Scientist: The target is a bacterial transcriptional regulator of the ArsR family.

Target sequence: MLKDYEIERLSYLFKILGDPTRIKILSILDKKELCVNDIADKLNISVSAVSHQLNNLKVAKLVKSRRDGKNIYYTLDDDHVEKLFENALEHIRHG

Starting nanobody, numbered sequentially like the target: QVQLVESGGGLVQAGGSLRLSCGASGTISNIQDMGWYRQASGKQRELVASIFDNGLEVYADSVKGRFTISRDNAKNTVYLQMNSLKPEDTAVYYCKADIARGPRTDSYWGQGTQVTVSS

All structures and binding outcomes here are computed, not measured.

The first candidate has glycine in place of Asp33 in CDR1 and methionine in place of Val58 in CDR2. The aspartate forms a salt bridge with target Lys42, and the valine rests against target Leu43. Does this candidate bind more poorly than the starting design?

Colleague: Yes, by prediction, and its position on the target becomes uncertain. Glycine removes a charge partner for Lys42, and methionine may fit less neatly beside Leu43, but either could be responsible. The starting design remains the current lead.

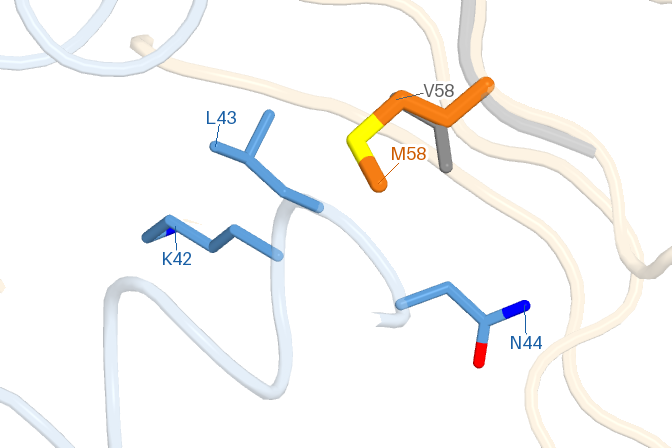
Methionine in place of Val58, overlaid on the earlier pose near target Lys42, Leu43 and Asn44, with the old side chain gray, the new one orange and target residues blue. Each close-up shows one of several predicted models, with close polar atoms joined by dashes; the text counts only contacts that most of the models share.

Scientist: Phe52 in CDR2 lies against target Ile28 and Lys42. Does glutamate in its place help or hurt?

Colleague: It hurts predicted binding, and no reliable pose emerges. Glutamate could in principle pair with the lysine, but it probably cannot replace a ring covering the isoleucine and the lysine's hydrocarbon stem.

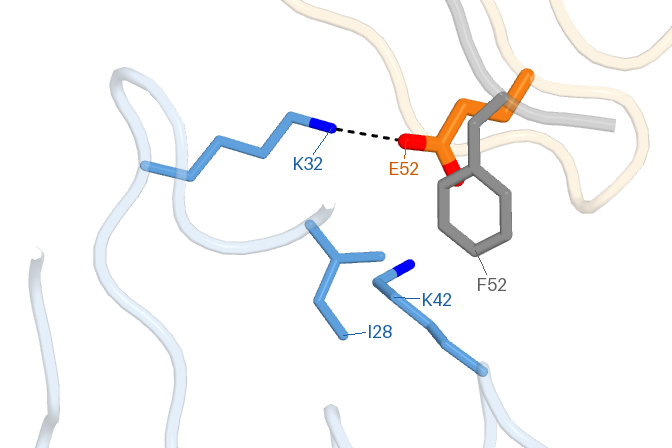
Glutamate in place of Phe52, with target Ile28, Lys32 and Lys42.

Scientist: Also in CDR2, Ser50 grazes target Lys42 and Leu56 leans on target Lys24. Would tyrosine in place of Ser50, with glutamine in place of Leu56, mature affinity?

Colleague: No, predicted affinity erodes, and the docking is uncertain. Tyrosine may crowd Lys42, or glutamine may give up nonpolar contact with Lys24. The two effects cannot be separated.

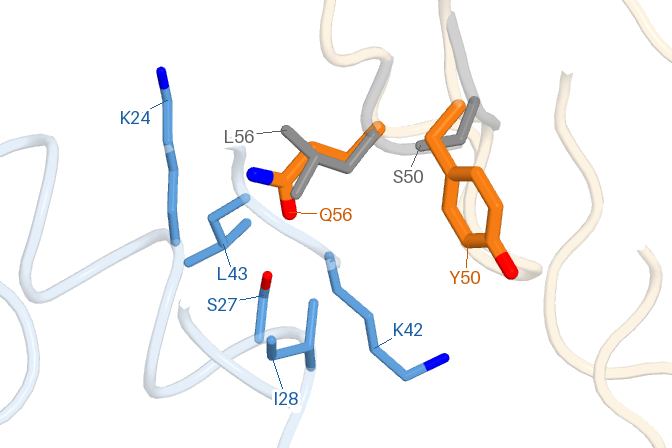
Tyrosine in place of Ser50 and glutamine in place of Leu56, overlaid on the earlier pose near target Lys24, Ile28 and Lys42.

Scientist: What about proline in place of Ser50, at that same light contact with target Lys42? Is binding poorer than the current lead's?

Colleague: It is predicted to be poorer, with no dependable placement. Proline restricts the backbone and lacks an amide hydrogen, so it may distort the start of CDR2.

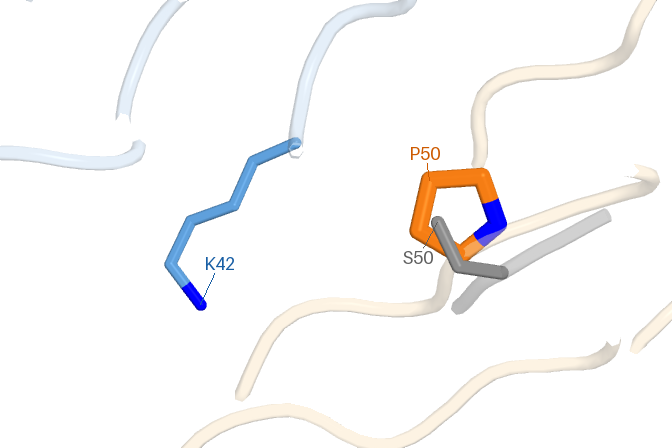
Proline in place of Ser50, beside target Lys42.

Scientist: Asp53 in CDR2 makes a salt bridge with target Lys32. Does alanine in its place help or hurt?

Colleague: It hurts in the prediction, and the complex is poorly defined. A methyl group cannot balance the lysine's charge, which suggests this bridge matters.

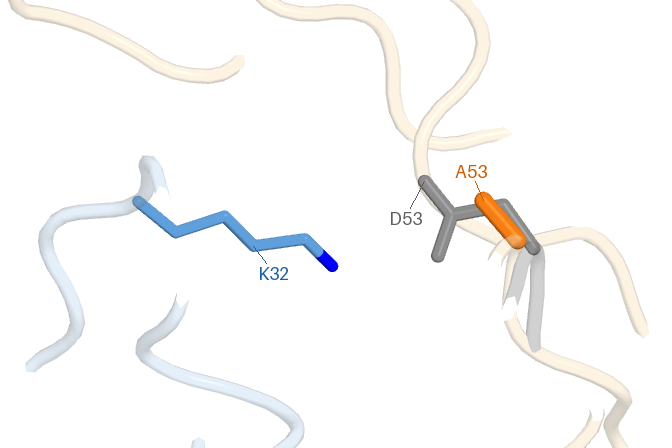
Alanine in place of Asp53, beside target Lys32.

Scientist: Would glutamine in place of Ser50, the residue skimming target Lys42, count as affinity maturation?

Colleague: No, computed affinity falls, again without a trustworthy pose. Tyrosine, proline and glutamine are all bulkier than serine, so space may be tight, though serine's faint contact explains little by itself.

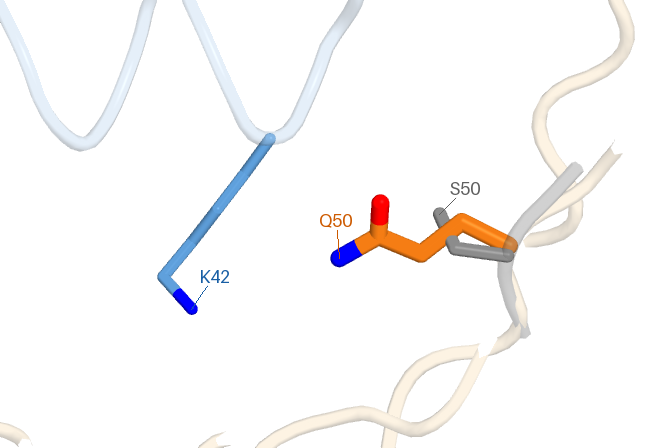
Glutamine in place of Ser50, beside target Lys42.

Scientist: Asp98 in CDR3 also forms a salt bridge with target Lys42. With leucine in its place, is binding weaker or stronger?

Colleague: Weaker, by prediction, and the binder finds no convincing position. Lys42 apparently benefits from both binder aspartates, 33 and 98, and leucine leaves its charge less well compensated. The current lead is still the starting design.

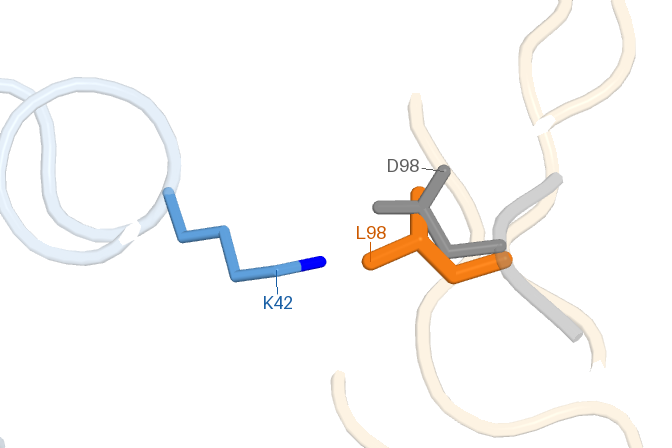
Leucine in place of Asp98, overlaid on the earlier pose beside target Lys42.

Scientist: The binder's Gln32, in CDR1, lies against Lys32 in a target loop. Does phenylalanine in its place help or hurt?

Colleague: It helps predicted binding, and this becomes the current lead. The ring keeps the Lys32 contact and reaches target Ile28 and Lys42. Elsewhere, Pro103 in CDR3 gains a backbone-to-backbone hydrogen bond with target Glu33. A flat, nonpolar face probably suits the isoleucine and the lysine stems better than an amide does.

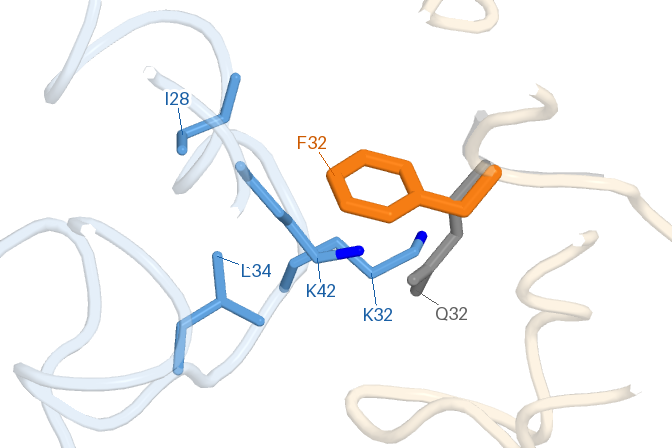
Phenylalanine in place of Gln32, with target Ile28, Lys32, Leu34 and Lys42.

Scientist: On that lead, would valine in place of Phe52, which covers target Ile28 and Lys42, mature affinity?

Colleague: No, predicted affinity drops sharply, and no clear pose remains. Valine is nonpolar too, but likely too short to span both residues, so hydrophobicity alone seems insufficient.

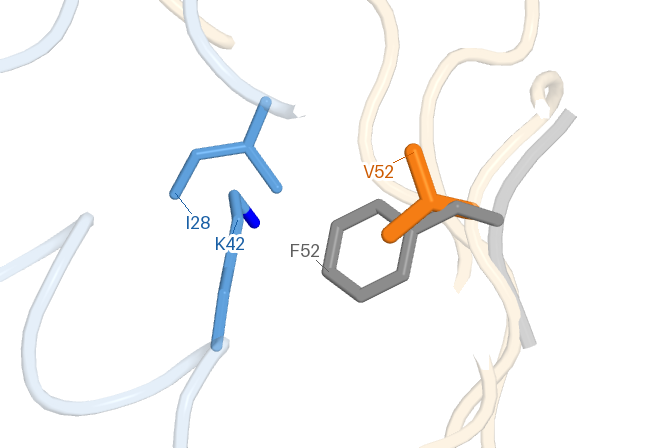
Valine in place of Phe52, with target Ile28 and Lys42.

Scientist: Asn54 in CDR2 hydrogen-bonds to the backbone of Ser27 in a target helix. Does threonine in its place bind more poorly?

Colleague: Far more poorly, according to the prediction, with the docking left unresolved. Threonine can form hydrogen bonds, but its shorter, branched side chain may not reach where the amide does.

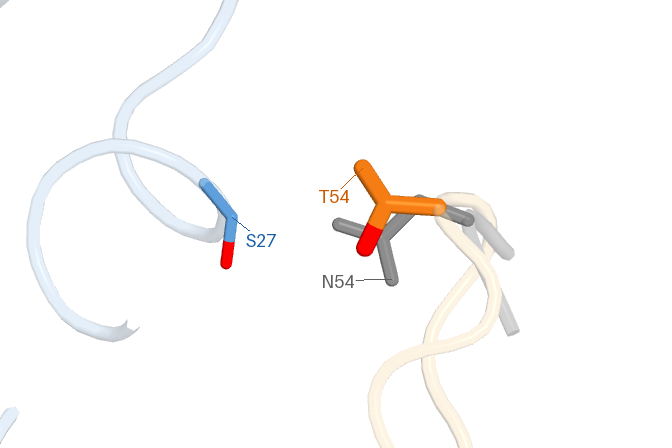
Threonine in place of Asn54, beside target Ser27.

Scientist: Thr105 in CDR3 sits against target Lys32 in the current lead. Does valine in its place help or hurt?

Colleague: It hurts modelled binding, so threonine stays. Valine only brushes Lys32, although binder Lys96 gains a salt bridge with target Asp41. The two side chains are similar in shape, so the lost hydroxyl may matter, perhaps for the loop's conformation.

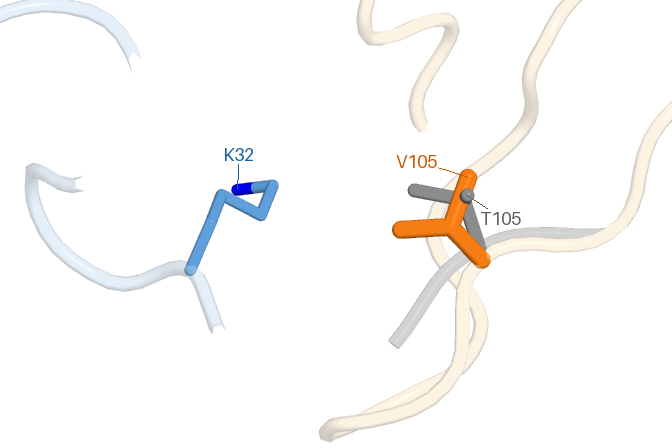
Valine in place of Thr105, beside target Lys32.

Scientist: The binder's Phe32 touches target Ile28, Lys32 and Lys42. Would tryptophan in its place be affinity-maturing?

Colleague: Yes, predicted affinity rises, making this the current lead. Tryptophan keeps only the Lys32 contact, but binder Asp53 regains its bridge to that lysine, and Arg104 in CDR3 settles against target Tyr73. The broader ring may hold the lysine in a better position for the aspartate.

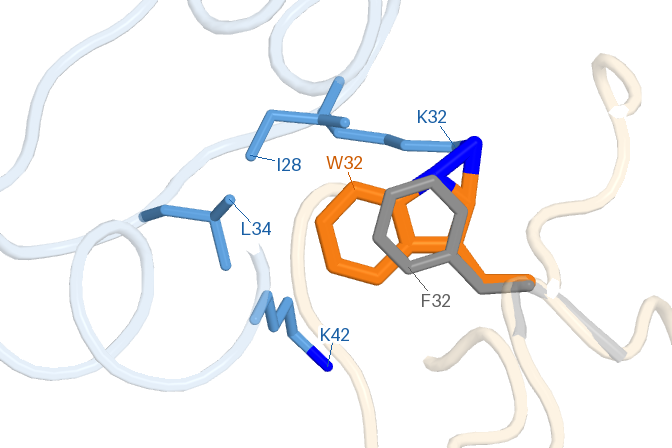
Tryptophan in place of Phe32, with target Ile28, Lys32, Leu34 and Lys42.

Scientist: Next is tyrosine in place of Val58, which rests on target Leu43. Does binding weaken or strengthen?

Colleague: It is predicted to weaken greatly, and the pose becomes unreliable. The ring is probably too large for the space by Leu43. The earlier methionine result fits that reading, though it involves a second substitution.

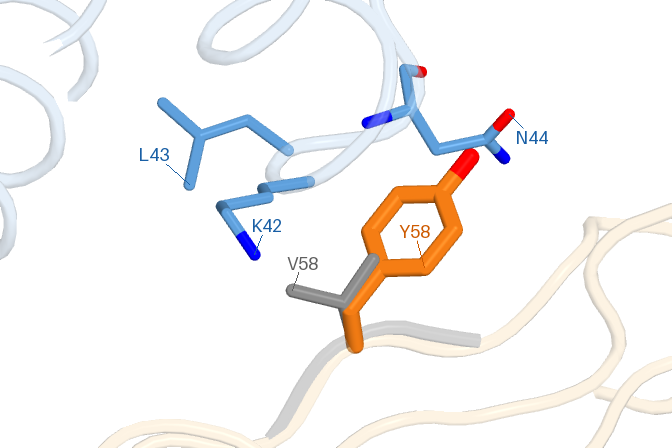
Tyrosine in place of Val58, overlaid on the earlier pose near target Lys42, Leu43 and Asn44.

Scientist: Does leucine in place of Trp32, the ring lying along target Lys32, help or hurt?

Colleague: It hurts predicted binding badly, leaving no credible arrangement, so tryptophan stays. Leucine lacks the aromatic face that can both cover a lysine's stem and attract its charge, which may be what phenylalanine and tryptophan supply.

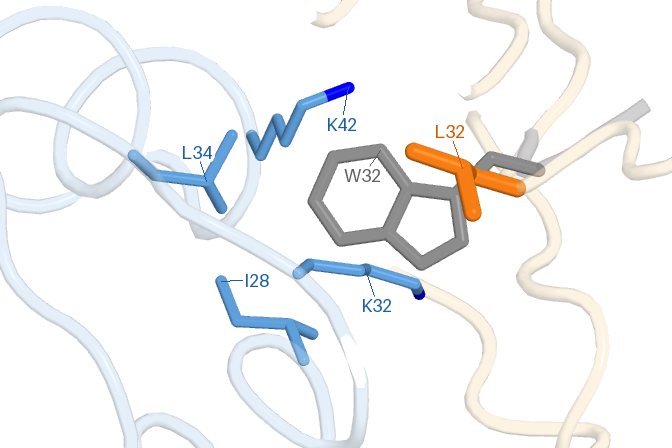
Leucine in place of Trp32, with target Ile28, Lys32, Leu34 and Lys42.

Scientist: In CDR3, Pro103 has its backbone hydrogen bond to target Glu33, while Thr105 now makes no consistent target contact. Would arginine in place of Pro103, with serine in place of Thr105, mature affinity?

Colleague: Yes, computed affinity improves, and both substitutions enter the current lead. Arginine keeps the backbone bond, and serine likewise has no lasting contact, so the contacts do not explain the gain. A more flexible loop or added positive charge near Glu33 might contribute, but neither substitution can be credited alone.

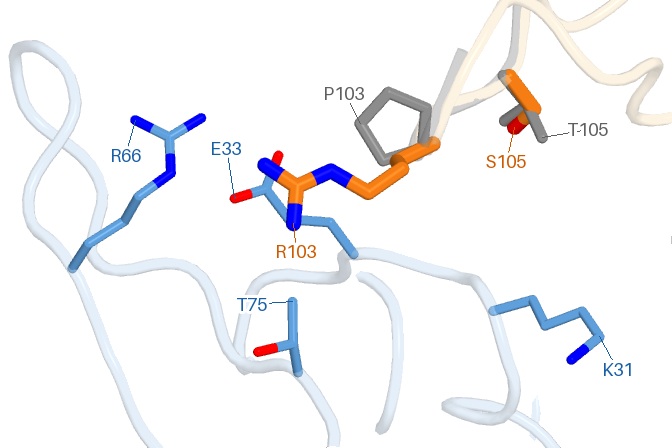
Arginine in place of Pro103 and serine in place of Thr105, with target Lys31, Glu33, Arg66 and Thr75.

Scientist: Does tyrosine in place of Phe52, against target Ile28 and Lys42, bind more poorly than that lead?

Colleague: Yes, in the prediction, so phenylalanine stays. Tyrosine keeps both contacts and even adds a hydrogen bond to the Lys42 backbone. That bond may not repay the cost of stripping water from the hydroxyl or making room for it.

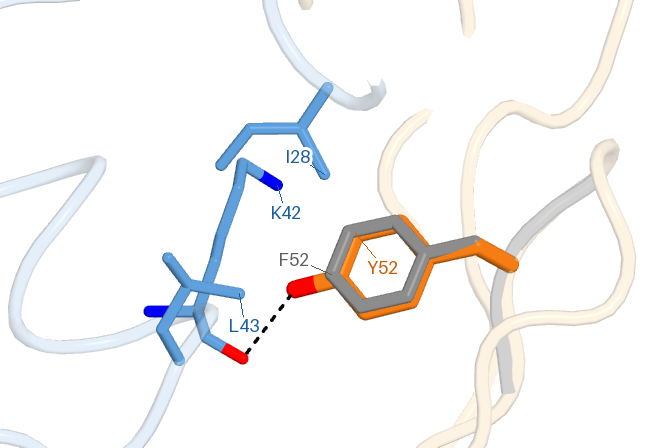
Tyrosine in place of Phe52, with target Ile28, Lys42 and Leu43.

Scientist: Binder Trp32 lies along target Lys32, and Asp53 bridges to it. Does glutamate in place of each help or hurt?

Colleague: The pair hurts predicted binding. The binder's Glu32 still touches the lysine, but Glu53 holds no stable contact. Losing the ring, the bridge or both could explain it, and extra negative charge does not appear to compensate.

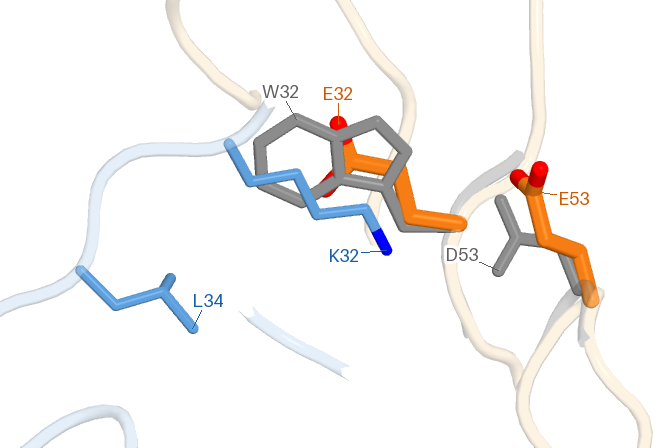
Glutamate in place of both Trp32 and Asp53, with target Lys32 and Leu34.

Scientist: Which design comes out best overall?

Colleague: The one with tryptophan in place of Gln32, arginine in place of Pro103 and serine in place of Thr105. It is predicted to bind far better than the starting design, with moderate confidence in its interface.

Final sequence: QVQLVESGGGLVQAGGSLRLSCGASGTISNIWDMGWYRQASGKQRELVASIFDNGLEVYADSVKGRFTISRDNAKNTVYLQMNSLKPEDTAVYYCKADIARGRRSDSYWGQGTQVTVSS

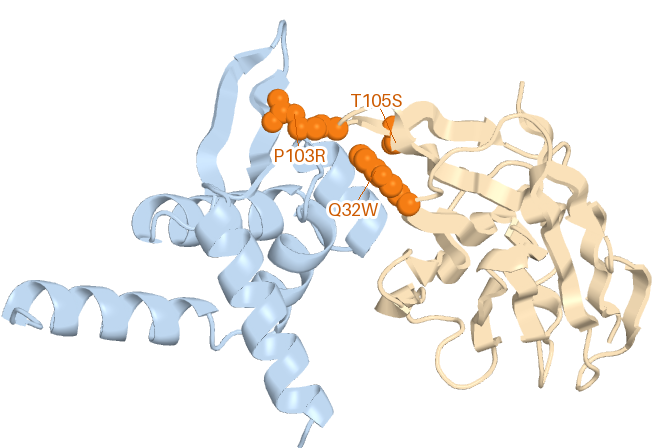
The final complex, with the target pale blue, the binder pale orange and side chains that differ from the start as orange spheres.

Scientist: What does this target want from a binder?

Colleague: The predictions favor surrounding target Lys32 and Lys42 with aromatic rings and aspartates. Binder Trp32 and Asp53 engage Lys32, while Asp33 and Asp98 pair with Lys42, and Phe52 covers both that lysine and Ile28. They also favor keeping Asn54 for its hydrogen bond to target Ser27, compact Val58 against target Leu43, and a small residue at binder position 50.

Around that core, the final model has binder Leu56 on target Lys24, framework Leu47 on target Asn44, and framework Tyr37 and CDR3 Lys96 bonding with target Asp41. Binder Arg103 holds the backbone of target Glu33, while Arg104 rests against target Tyr73 and bridges to Glu33 and Asp68, though close to the like charge of Arg66. These contacts are mostly untested individually.

The predictions argue against swapping the rings for aliphatic or acidic side chains, removing the bridging aspartates, or adding bulk at binder positions 50 and 58. Even an added hydrogen bond, as with tyrosine at 52, can come with weaker predicted binding.